# Antibody variants against PqqD

The target was pyrroloquinoline quinone biosynthesis protein PqqD from Micrococcales.

Target sequence: MNAAYRPGPDTGVTVSDDGLSVYVARLPGGPLVVLDGAAALIWVEATTGPATGWVSRVADAVGQAEDAIAADVTAFVADLRARELLQPLAQDESARGTEPA

Starting antibody Fv, numbered sequentially along each chain: VH: QVQLQESGPGLVKPSQTLSLTCSFSGFSINYLFFVAGWIRQPSGKGLEWLAHISYDDNKYYNPSLKSRLTISKDTSKNQVSLKITSVTAADTAVYFCARSTTAFPEFDSWGQGTLVTVSS VL: DIQMTQSTSSLSASVGDRVTITCRASQSITGNLNWYQQKPGKAVKLLIYWASSLESGVPSRFSGSGSGTDYTLTISSLQQEDFATYFCQQDAGLPYTFGQGTKLEIK

The two are predicted to dock like this:
């Protein structure tokens, strides 16, 4: 049920009707960016799809093996997090019972 | 480690087609968030963005030159190319290729540029 | 098209000085602004993206700020290697456009 990520704090998101473009902005009045192609797909799967298997669903949609794109997806997500456009949802409770690092 | 190298004719006569190639080493352009662009700088003047191409083969052109520009990529050769048709003396410039790996148009790596002179 | 104006074409300063270079957009942009350094015979280098984010490997003496139409690049303590031409570039809309550059000359 829960996605792997959610939009960053004070981040506005609009997804096109066909899901092929994602408009993301830091609010108020921050940078507006447009995610297209694989970037849009990653945003949608990371923020709205189930956390389990989300990278595999991206791989299927772009016609590549998950292992072939995993490093690229990791780097892109890290960049979105560095820009504060994306933040992880809380980790699985069973995997952590301690304070966040 | 990443290097971009422009290759071009040096001298082109008016009305001919200018062909430029950007070769990448230390980086594969078969990367989901790859963007490559072409930027030029006439002598003593500022930078002018010409075009860029994404991994998904989406192509974007400066509207002021759009009818004369063609950008393409060849993944098997790890190259990006630009053609400019019907050149004039106004096309004399240093031509740079540049890339981004974030899918955003912040060009984080550039070639050193290649001078193209349009002269009879 | 969004025009980018760097009102100062040439600026002289001494090693150790704080230097500020300005860039103005012809219309409000949402912080989609990059700063580049160009030295003769060298590849252009990205310094700042998104107005204020420092590119990896760029010394911390470089910083960027601004919003709307007015943006600045600051070098907090000028070094000998900072002698270069600095360009701003907007990526808020196509065509992407650059300022005409500010040449920083060290006295």
């Amino acid at each position: 049920m829960n996605a792997a990520y959610r939009p960053g704090p004070d981040t506005g998101v609009t997804v096109s009707d066909d899901g092929l473009s994602v408009y993301v902005a830091r609010l108020p009045g921050g940078p507006l960016v447009v995610l297209d192609g694989a970037a849009a797909l990653i945003w949608v799967e990371a923020t709205t799809g189930p956390a389990t298997g989300w990278v595999s669903r991206v791989a299927d949609a772009v016609g590549q093996a998950e292992d072939a794109i995993a490093a690229d997806v990791t780097a892109f997500v890290a960049d979105l997090r560095a820009r504060e456009l994306l933040q992880p949802l809380a980790q699985d409770e069973s995997a952590r019972g301690t304070e966040p690092a | 480690q990443v290097q971009l190298q422009e290759s071009g004719p040096g001298l082109v006569k008016p009305s001919q087609t200018l062909s430029l190639t950007c070769s990448f080493s230390g980086f594969s352009i078969n990367y989901l968030f790859f963007v490559a662009g072409w930027i030029r700088q006439p002598s003593g003047k500022g930078l002018e963005w010409l075009a860029h191409i994404s991994y998904d083969d989406n192509k974007y052109y400066n509207p002021s030159l759009k009818s004369r520009l063609t950008i393409s990529k060849d993944t098997s050769k790890n190259q990006v190319s630009l053609k400019i048709t019907s050149v004039t003396a106004a096309d004399t410039a240093v031509y740079f290729c540049a890339r981004s790996t974030t899918a955003f148009p912040e060009f984080d790596s550039w070639g050193q540029g290649t001078l193209v002179t349009v002269s009879s | 098209d969004i025009q980018m104006t760097q009102s100062t074409s040439s600026l002289s300063a001494s090693v150790g000085d704080r230097v500020t270079i300005t860039c103005r957009a012809s219309q409000s942009i949402t912080g989609n602004l990059n700063w580049y350094q160009q030295k003769p015979g060298k590849a252009v280098k990205l310094l700042i993206y998104w107005a204020s984010s420092l590119e990896s490997g760029v010394p911390s003496r470089f910083s960027g700020s601004g919003s709307g139409t007015d943006y600045t690049l600051t070098i907090s303590s000028l070094q000998q290697e900072d002698f270069a031409t600095y360009f701003c570039q907007q990526d808020a809309g196509l065509p992407y456009t650059f300022g005409q550059g500010t040449k920083l000359e060290i006295k």

All structures and binding outcomes here were predicted by computer, and none was measured.

## 1. Heavy-chain p.Phe33Trp

This swap enlarged Phe33 in CDR-H1, which nestled among target Ala38, Ala39, Ile42, Asp72 and Phe76. Taken on its own, it appeared to strongly disfavor predicted binding, so the starting design remained the reference, the best so far. No reliable pose emerged. The indole may have been too bulky for this pocket between helices.

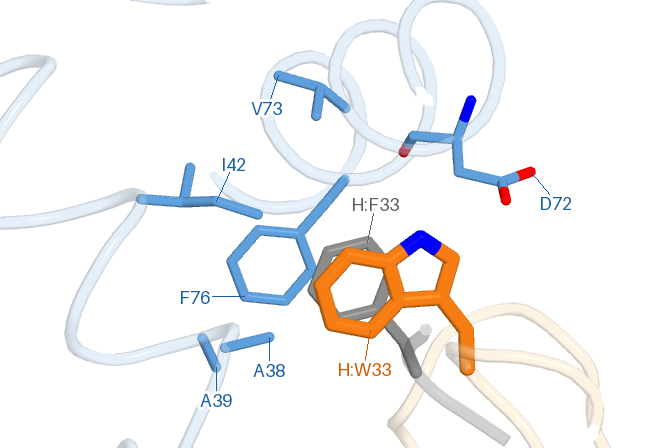
Heavy-chain p.Phe33Trp, with the old side chain gray, the new one orange and target residues, including Ile42 and Phe76, blue. The close-ups each come from a single predicted structure, whose polar contacts are dashed; the text counts only contacts that most of the models share.

## 2. Light-chain p.Thr30Ser

The swap removed a methyl group from Thr30 in CDR-L1, which rested against target Pro31. Predicted binding deteriorated versus the reference. Serine only grazed target Gly30 and Pro31, suggesting that this loop favored more nonpolar surface, although contacts elsewhere also changed.

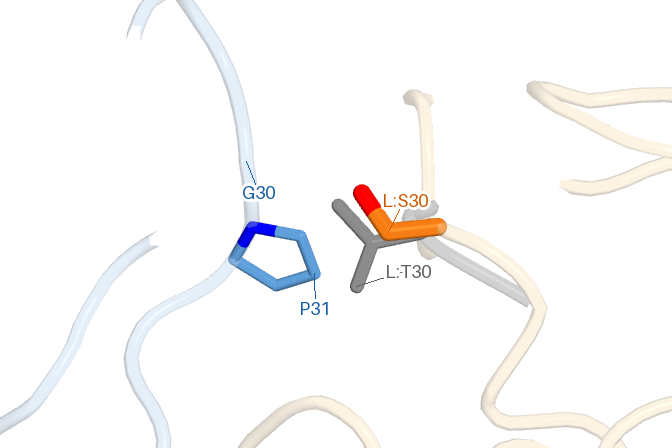
Light-chain p.Thr30Ser near target Gly30 and Pro31, with the old binder overlaid on the new pose.

## 3. Light-chain p.Thr30Ile

The same threonine beside target Pro31 became isoleucine. Introduced into this binder, the swap was an improvement for predicted binding, and the variant became the reference. Ile30 lay against target Gly29 and Leu32. Together with the serine result, this suggested that a larger, greasier side chain covered the patch better.

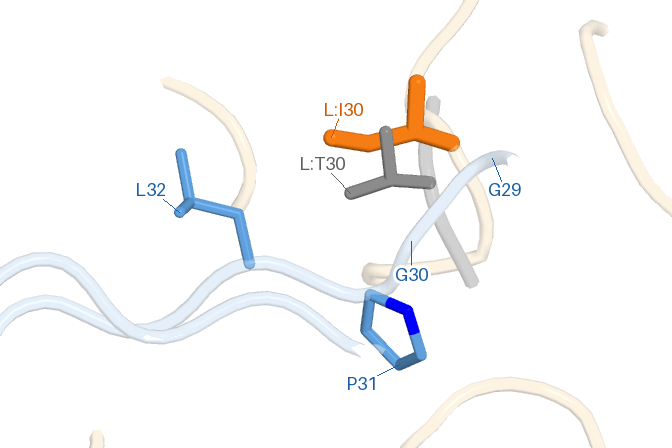
Light-chain p.Thr30Ile with target Gly29 through Leu32.

## 4. Light-chain p.Asn32Ala

This step shortened Asn32 in CDR-L1, which touched target Pro31 and hydrogen-bonded to the backbone of target Leu32. The swap was a predicted setback. Alanine merely brushed target Arg83, the pose shifted, and heavy-chain Phe104 lost contact with target Val33. The missing hydrogen bond had probably helped position the binder.

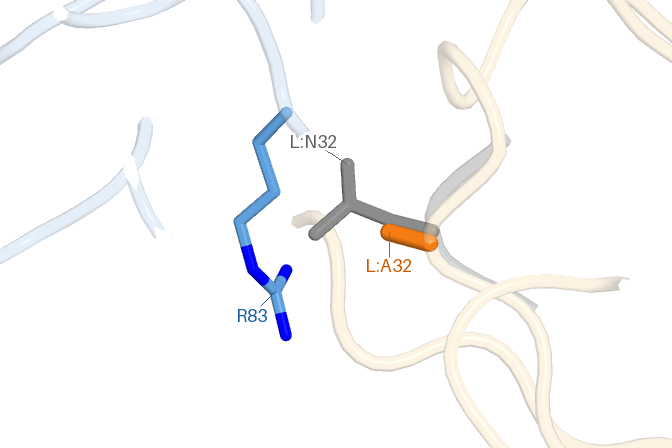
Light-chain p.Asn32Ala near target Arg83, with the old binder overlaid on the new pose.

## 5. Light-chain p.Asn32Met

Methionine next replaced the asparagine that met target Pro31 and Leu32. Relative to the reference, this made the Fv a poorer binder in the predictions. Met32 reached target Val33 but, like alanine, had no amide to offer the backbone. Nonpolar contact apparently could not replace that hydrogen bond.

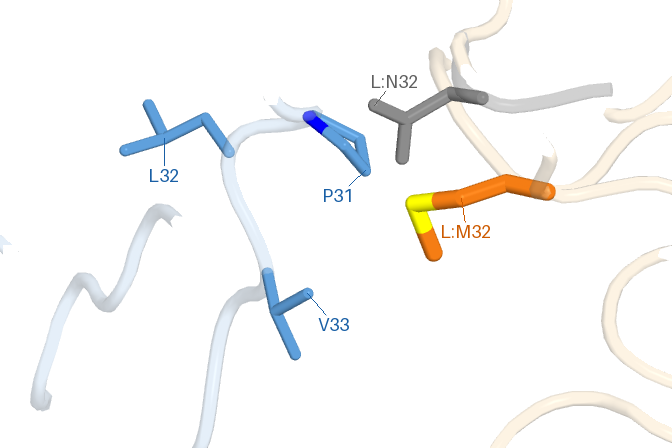
Light-chain p.Asn32Met with target Pro31, Leu32 and Val33.

## 6. Light-chain p.Trp50Asp

Aspartate replaced Trp50 in CDR-L2, which spread across target Arg26, Pro31, Val33, Arg83 and Leu85. The variant was predicted to bind the target far worse. It could not be placed with confidence. Despite the nearby arginines, a small acid was presumably no substitute for a broad aromatic face.

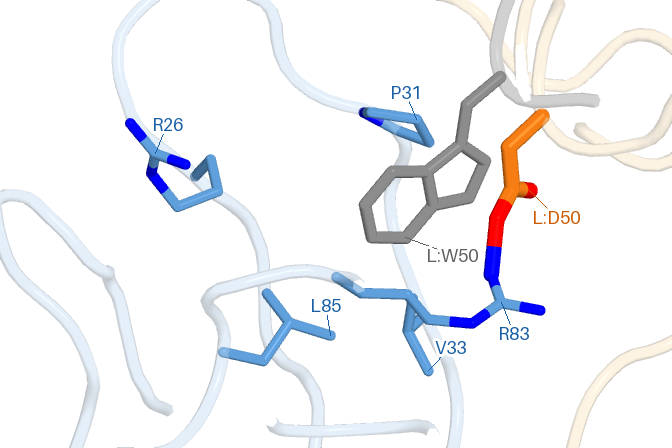
Light-chain p.Trp50Asp with target Arg26, Pro31, Val33, Arg83 and Leu85.

## 7. Light-chain p.Trp50His

The same tryptophan, spanning the patch from target Pro31 to Arg83, became histidine. By itself, the swap appeared to heavily disfavor modelled binding. His50 touched target Ala82 and Arg83 and hydrogen-bonded to their backbone, but the pose moved and heavy-chain Tyr55 lost its hydrogen bond to target Gln64. The smaller ring probably could not bridge the patch.

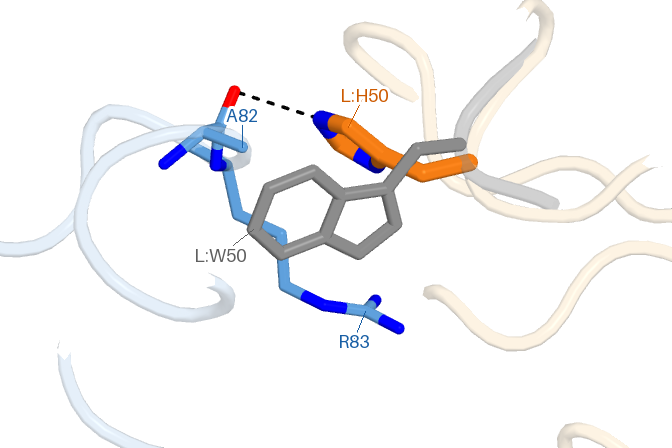
Light-chain p.Trp50His near target Ala82 and Arg83, with the old binder overlaid on the new pose.

## 8. Light-chain p.Gly31Tyr

This swap put a ring on Gly31 in CDR-L1, which only skimmed target Pro31. Computed binding declined against the reference. Tyrosine made fuller contact with target Pro31, so the contacts did not explain the loss. The loop may have needed glycine's flexibility.

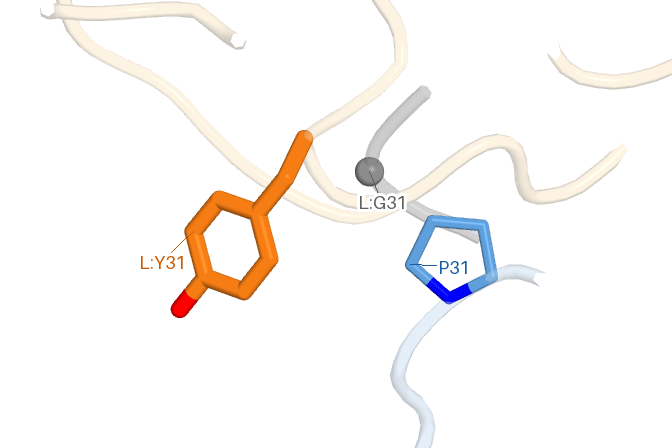
Light-chain p.Gly31Tyr beside target Pro31.

## 9. Heavy-chain p.Phe33His

Histidine replaced Phe33 in the pocket lined by target Ala39, Ile42 and Phe76. In this binder, the swap was a large setback for predicted binding. No dependable pose resulted. A smaller, polar ring likely suited the mostly hydrophobic pocket poorly.

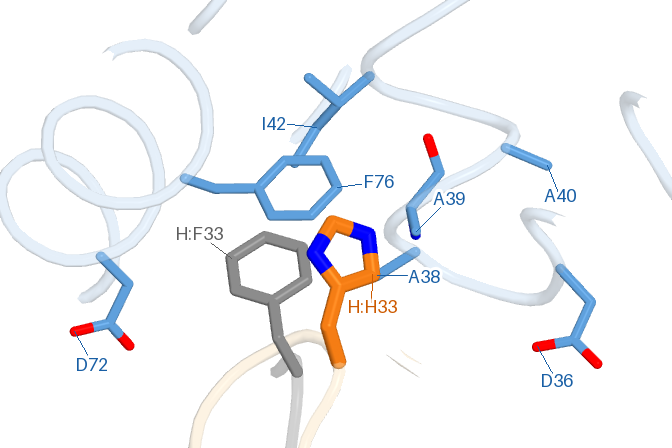
Heavy-chain p.Phe33His overlaid on the earlier design's pose, near target Ala39, Ile42 and Phe76.

## 10. Light-chain p.Ala92Leu

This step lengthened Ala92 in CDR-L3, which had no consistent contact with the target. The swap was a predicted improvement and joined light-chain Ile30 in the reference. Leucine reached target Leu32, while heavy-chain Ala103 gained contact with target Phe76. The longer side chain probably buried hydrophobic surface beyond alanine's reach.

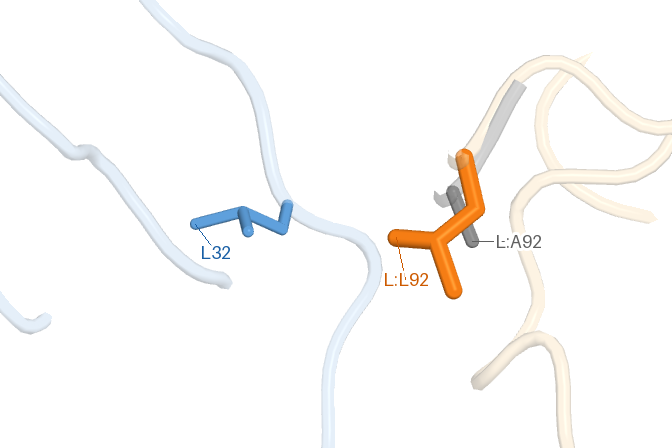
Light-chain p.Ala92Leu beside target Leu32.

## 11. Heavy-chain p.Phe33Tyr

The swap added a hydroxyl to the ring seated against target Ile42 and Phe76. Compared with the reference, it made the Fv a far poorer predicted binder. Its placement was uncertain. With tryptophan and histidine also disfavored, the pocket seemed to select for both phenylalanine's size and its lack of polar groups.

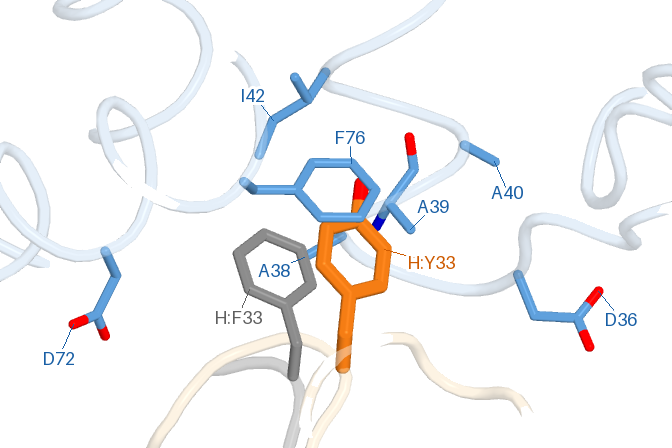
Heavy-chain p.Phe33Tyr overlaid on the earlier design's pose, near target Ala39, Ile42 and Phe76.

## 12. Light-chain p.Trp50Phe

Phenylalanine replaced the tryptophan covering target Arg26, Pro31, Val33, Arg83 and Leu85. This variant was computed to bind much worse. Of those target partners, Phe50 kept only Val33 and Arg83. Aromatic character alone seemed insufficient, and every swap here pointed to a need for the indole's full breadth.

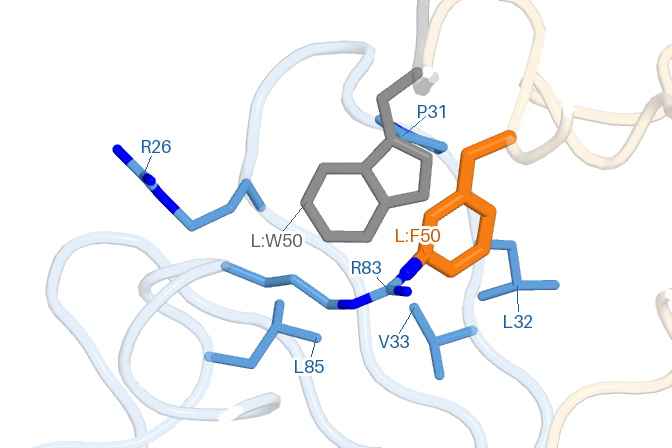
Light-chain p.Trp50Phe with target Arg26, Pro31, Val33, Arg83 and Leu85.

## 13. Heavy-chain p.Tyr60Arg

Arginine replaced Tyr60 in CDR-H2, which had no lasting target contact. Taken alone, the swap appeared to favor predicted binding, and it was carried into the reference. Arg60 formed a salt bridge with target Asp36. This charge pairing was the likeliest cause, though heavy-chain Phe33 also traded target Ala38 for Val73.

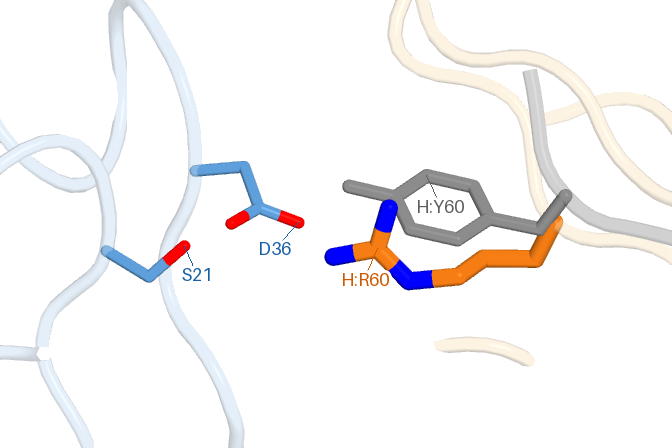
Heavy-chain p.Tyr60Arg near target Ser21 and Asp36, with the old binder overlaid on the new pose.

## 14. Heavy-chain p.Thr102Val

Valine replaced Thr102 in CDR-H3, which in the reference lightly touched target Phe76, Asp79 and Arg83. Predicted binding held roughly steady, and the swap was not kept. Val102 grazed target Val34, Asp36 and Ala39 instead. These similarly sized side chains probably both contributed little direct contact.

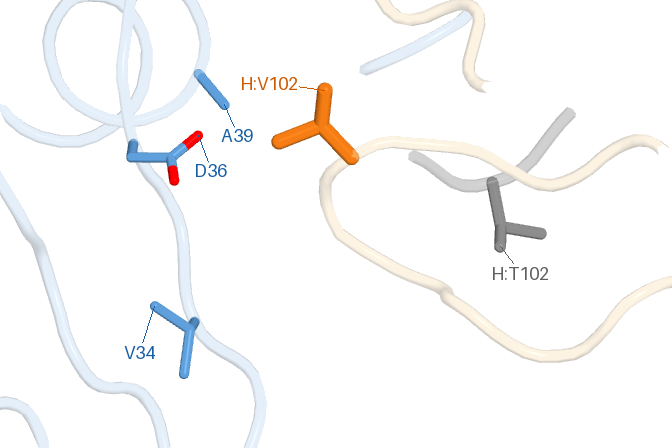
Heavy-chain p.Thr102Val near target Val34, Asp36 and Ala39, with the old binder overlaid on the new pose.

## 15. Heavy-chain p.Thr102Phe

The same threonine, loosely adjoining target Phe76, Asp79 and Arg83, became phenylalanine. Introduced here, the swap was a major setback for modelled binding. The ring pressed against target Asp36, the partner of heavy-chain Arg60. Since valine was tolerated, bulk beside that charged group was a more plausible cause than loss of the hydroxyl.

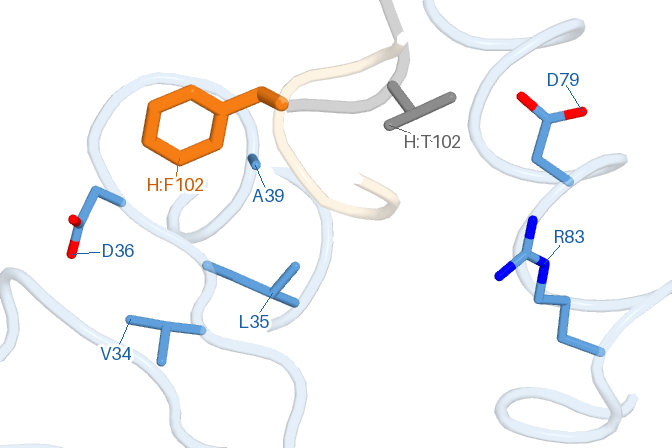
Heavy-chain p.Thr102Phe with target residues including Asp36, Asp79 and Arg83.

## 16. Heavy-chain p.Glu106Asp

This step shortened Glu106 in CDR-H3, which formed a salt bridge with target Arg83. The swap was predicted to be a severe setback. Aspartate kept the bridge. Heavy-chain Asp56 lost its hold on target Gly37 and Ala38, but that also happened in the neutral step 14, so the contacts left the result unexplained. Shorter reach may have strained the pairing.

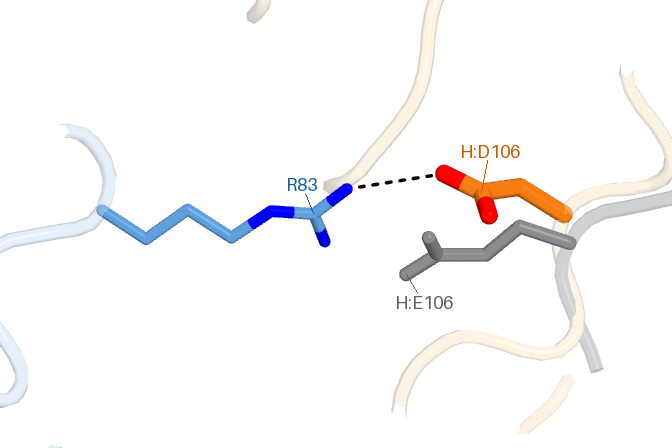
Heavy-chain p.Glu106Asp beside target Arg83.

## 17. Heavy-chain p.Phe104Asn

Asparagine replaced Phe104 in CDR-H3, which sat among target Val33, Leu35, Leu80 and Arg83. Relative to the reference, this made the Fv a much weaker predicted binder. Asn104 still touched target Val33 and hydrogen-bonded to the backbone of target Leu32 and Val34. Those bonds apparently could not repay the lost hydrophobic packing.

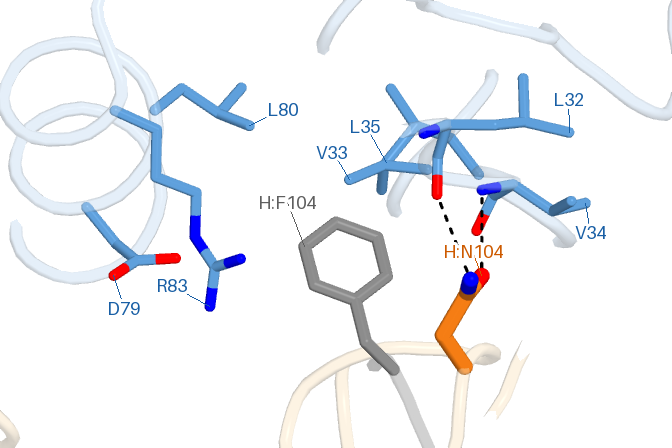
Heavy-chain p.Phe104Asn with target Leu32 through Leu35, Leu80 and Arg83.

## The resulting design

The best design was the reference from step 13, combining light-chain p.Thr30Ile + p.Ala92Leu with heavy-chain p.Tyr60Arg. Its predicted binding was far better than that of the start, and its interface was modelled with confidence.

Final sequence: VH: QVQLQESGPGLVKPSQTLSLTCSFSGFSINYLFFVAGWIRQPSGKGLEWLAHISYDDNKRYNPSLKSRLTISKDTSKNQVSLKITSVTAADTAVYFCARSTTAFPEFDSWGQGTLVTVSS VL: DIQMTQSTSSLSASVGDRVTITCRASQSIIGNLNWYQQKPGKAVKLLIYWASSLESGVPSRFSGSGSGTDYTLTISSLQQEDFATYFCQQDLGLPYTFGQGTKLEIK

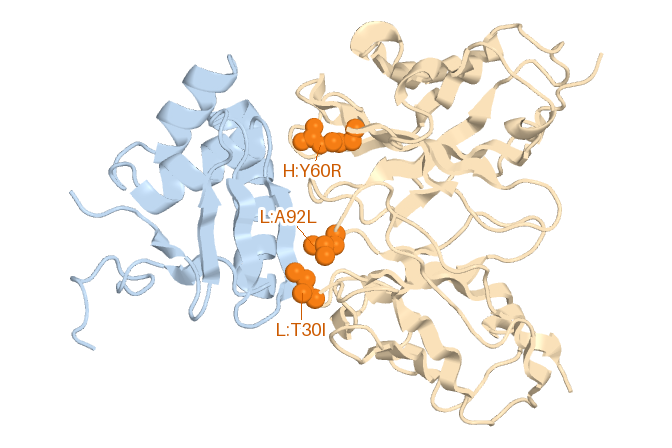
The final complex, with the target pale blue, the binder pale orange and side chains that differ from the start as orange spheres.

## What PqqD wanted from a binder

The predictions favored an aromatic core: heavy-chain Phe33 in the helical pocket around target Ile42 and Phe76, heavy-chain Phe104 against target Val33, Leu35 and Leu80, and light-chain Trp50 across target Pro31, Val33 and Arg83.

Around that core they favored specific polar partners: light-chain Asn32 for the backbone of target Leu32, heavy-chain Arg60 for target Asp36, and glutamate over aspartate at heavy-chain 106 for target Arg83. Branched hydrophobic side chains suited light-chain 30 and 92, along target Gly29 through Leu32.

They argued against resizing the core rings or making them polar, removing the amide of light-chain Asn32, and placing large rings at light-chain 31 or heavy-chain 102. A new contact alone did not ensure better predicted binding, especially when it displaced an existing one.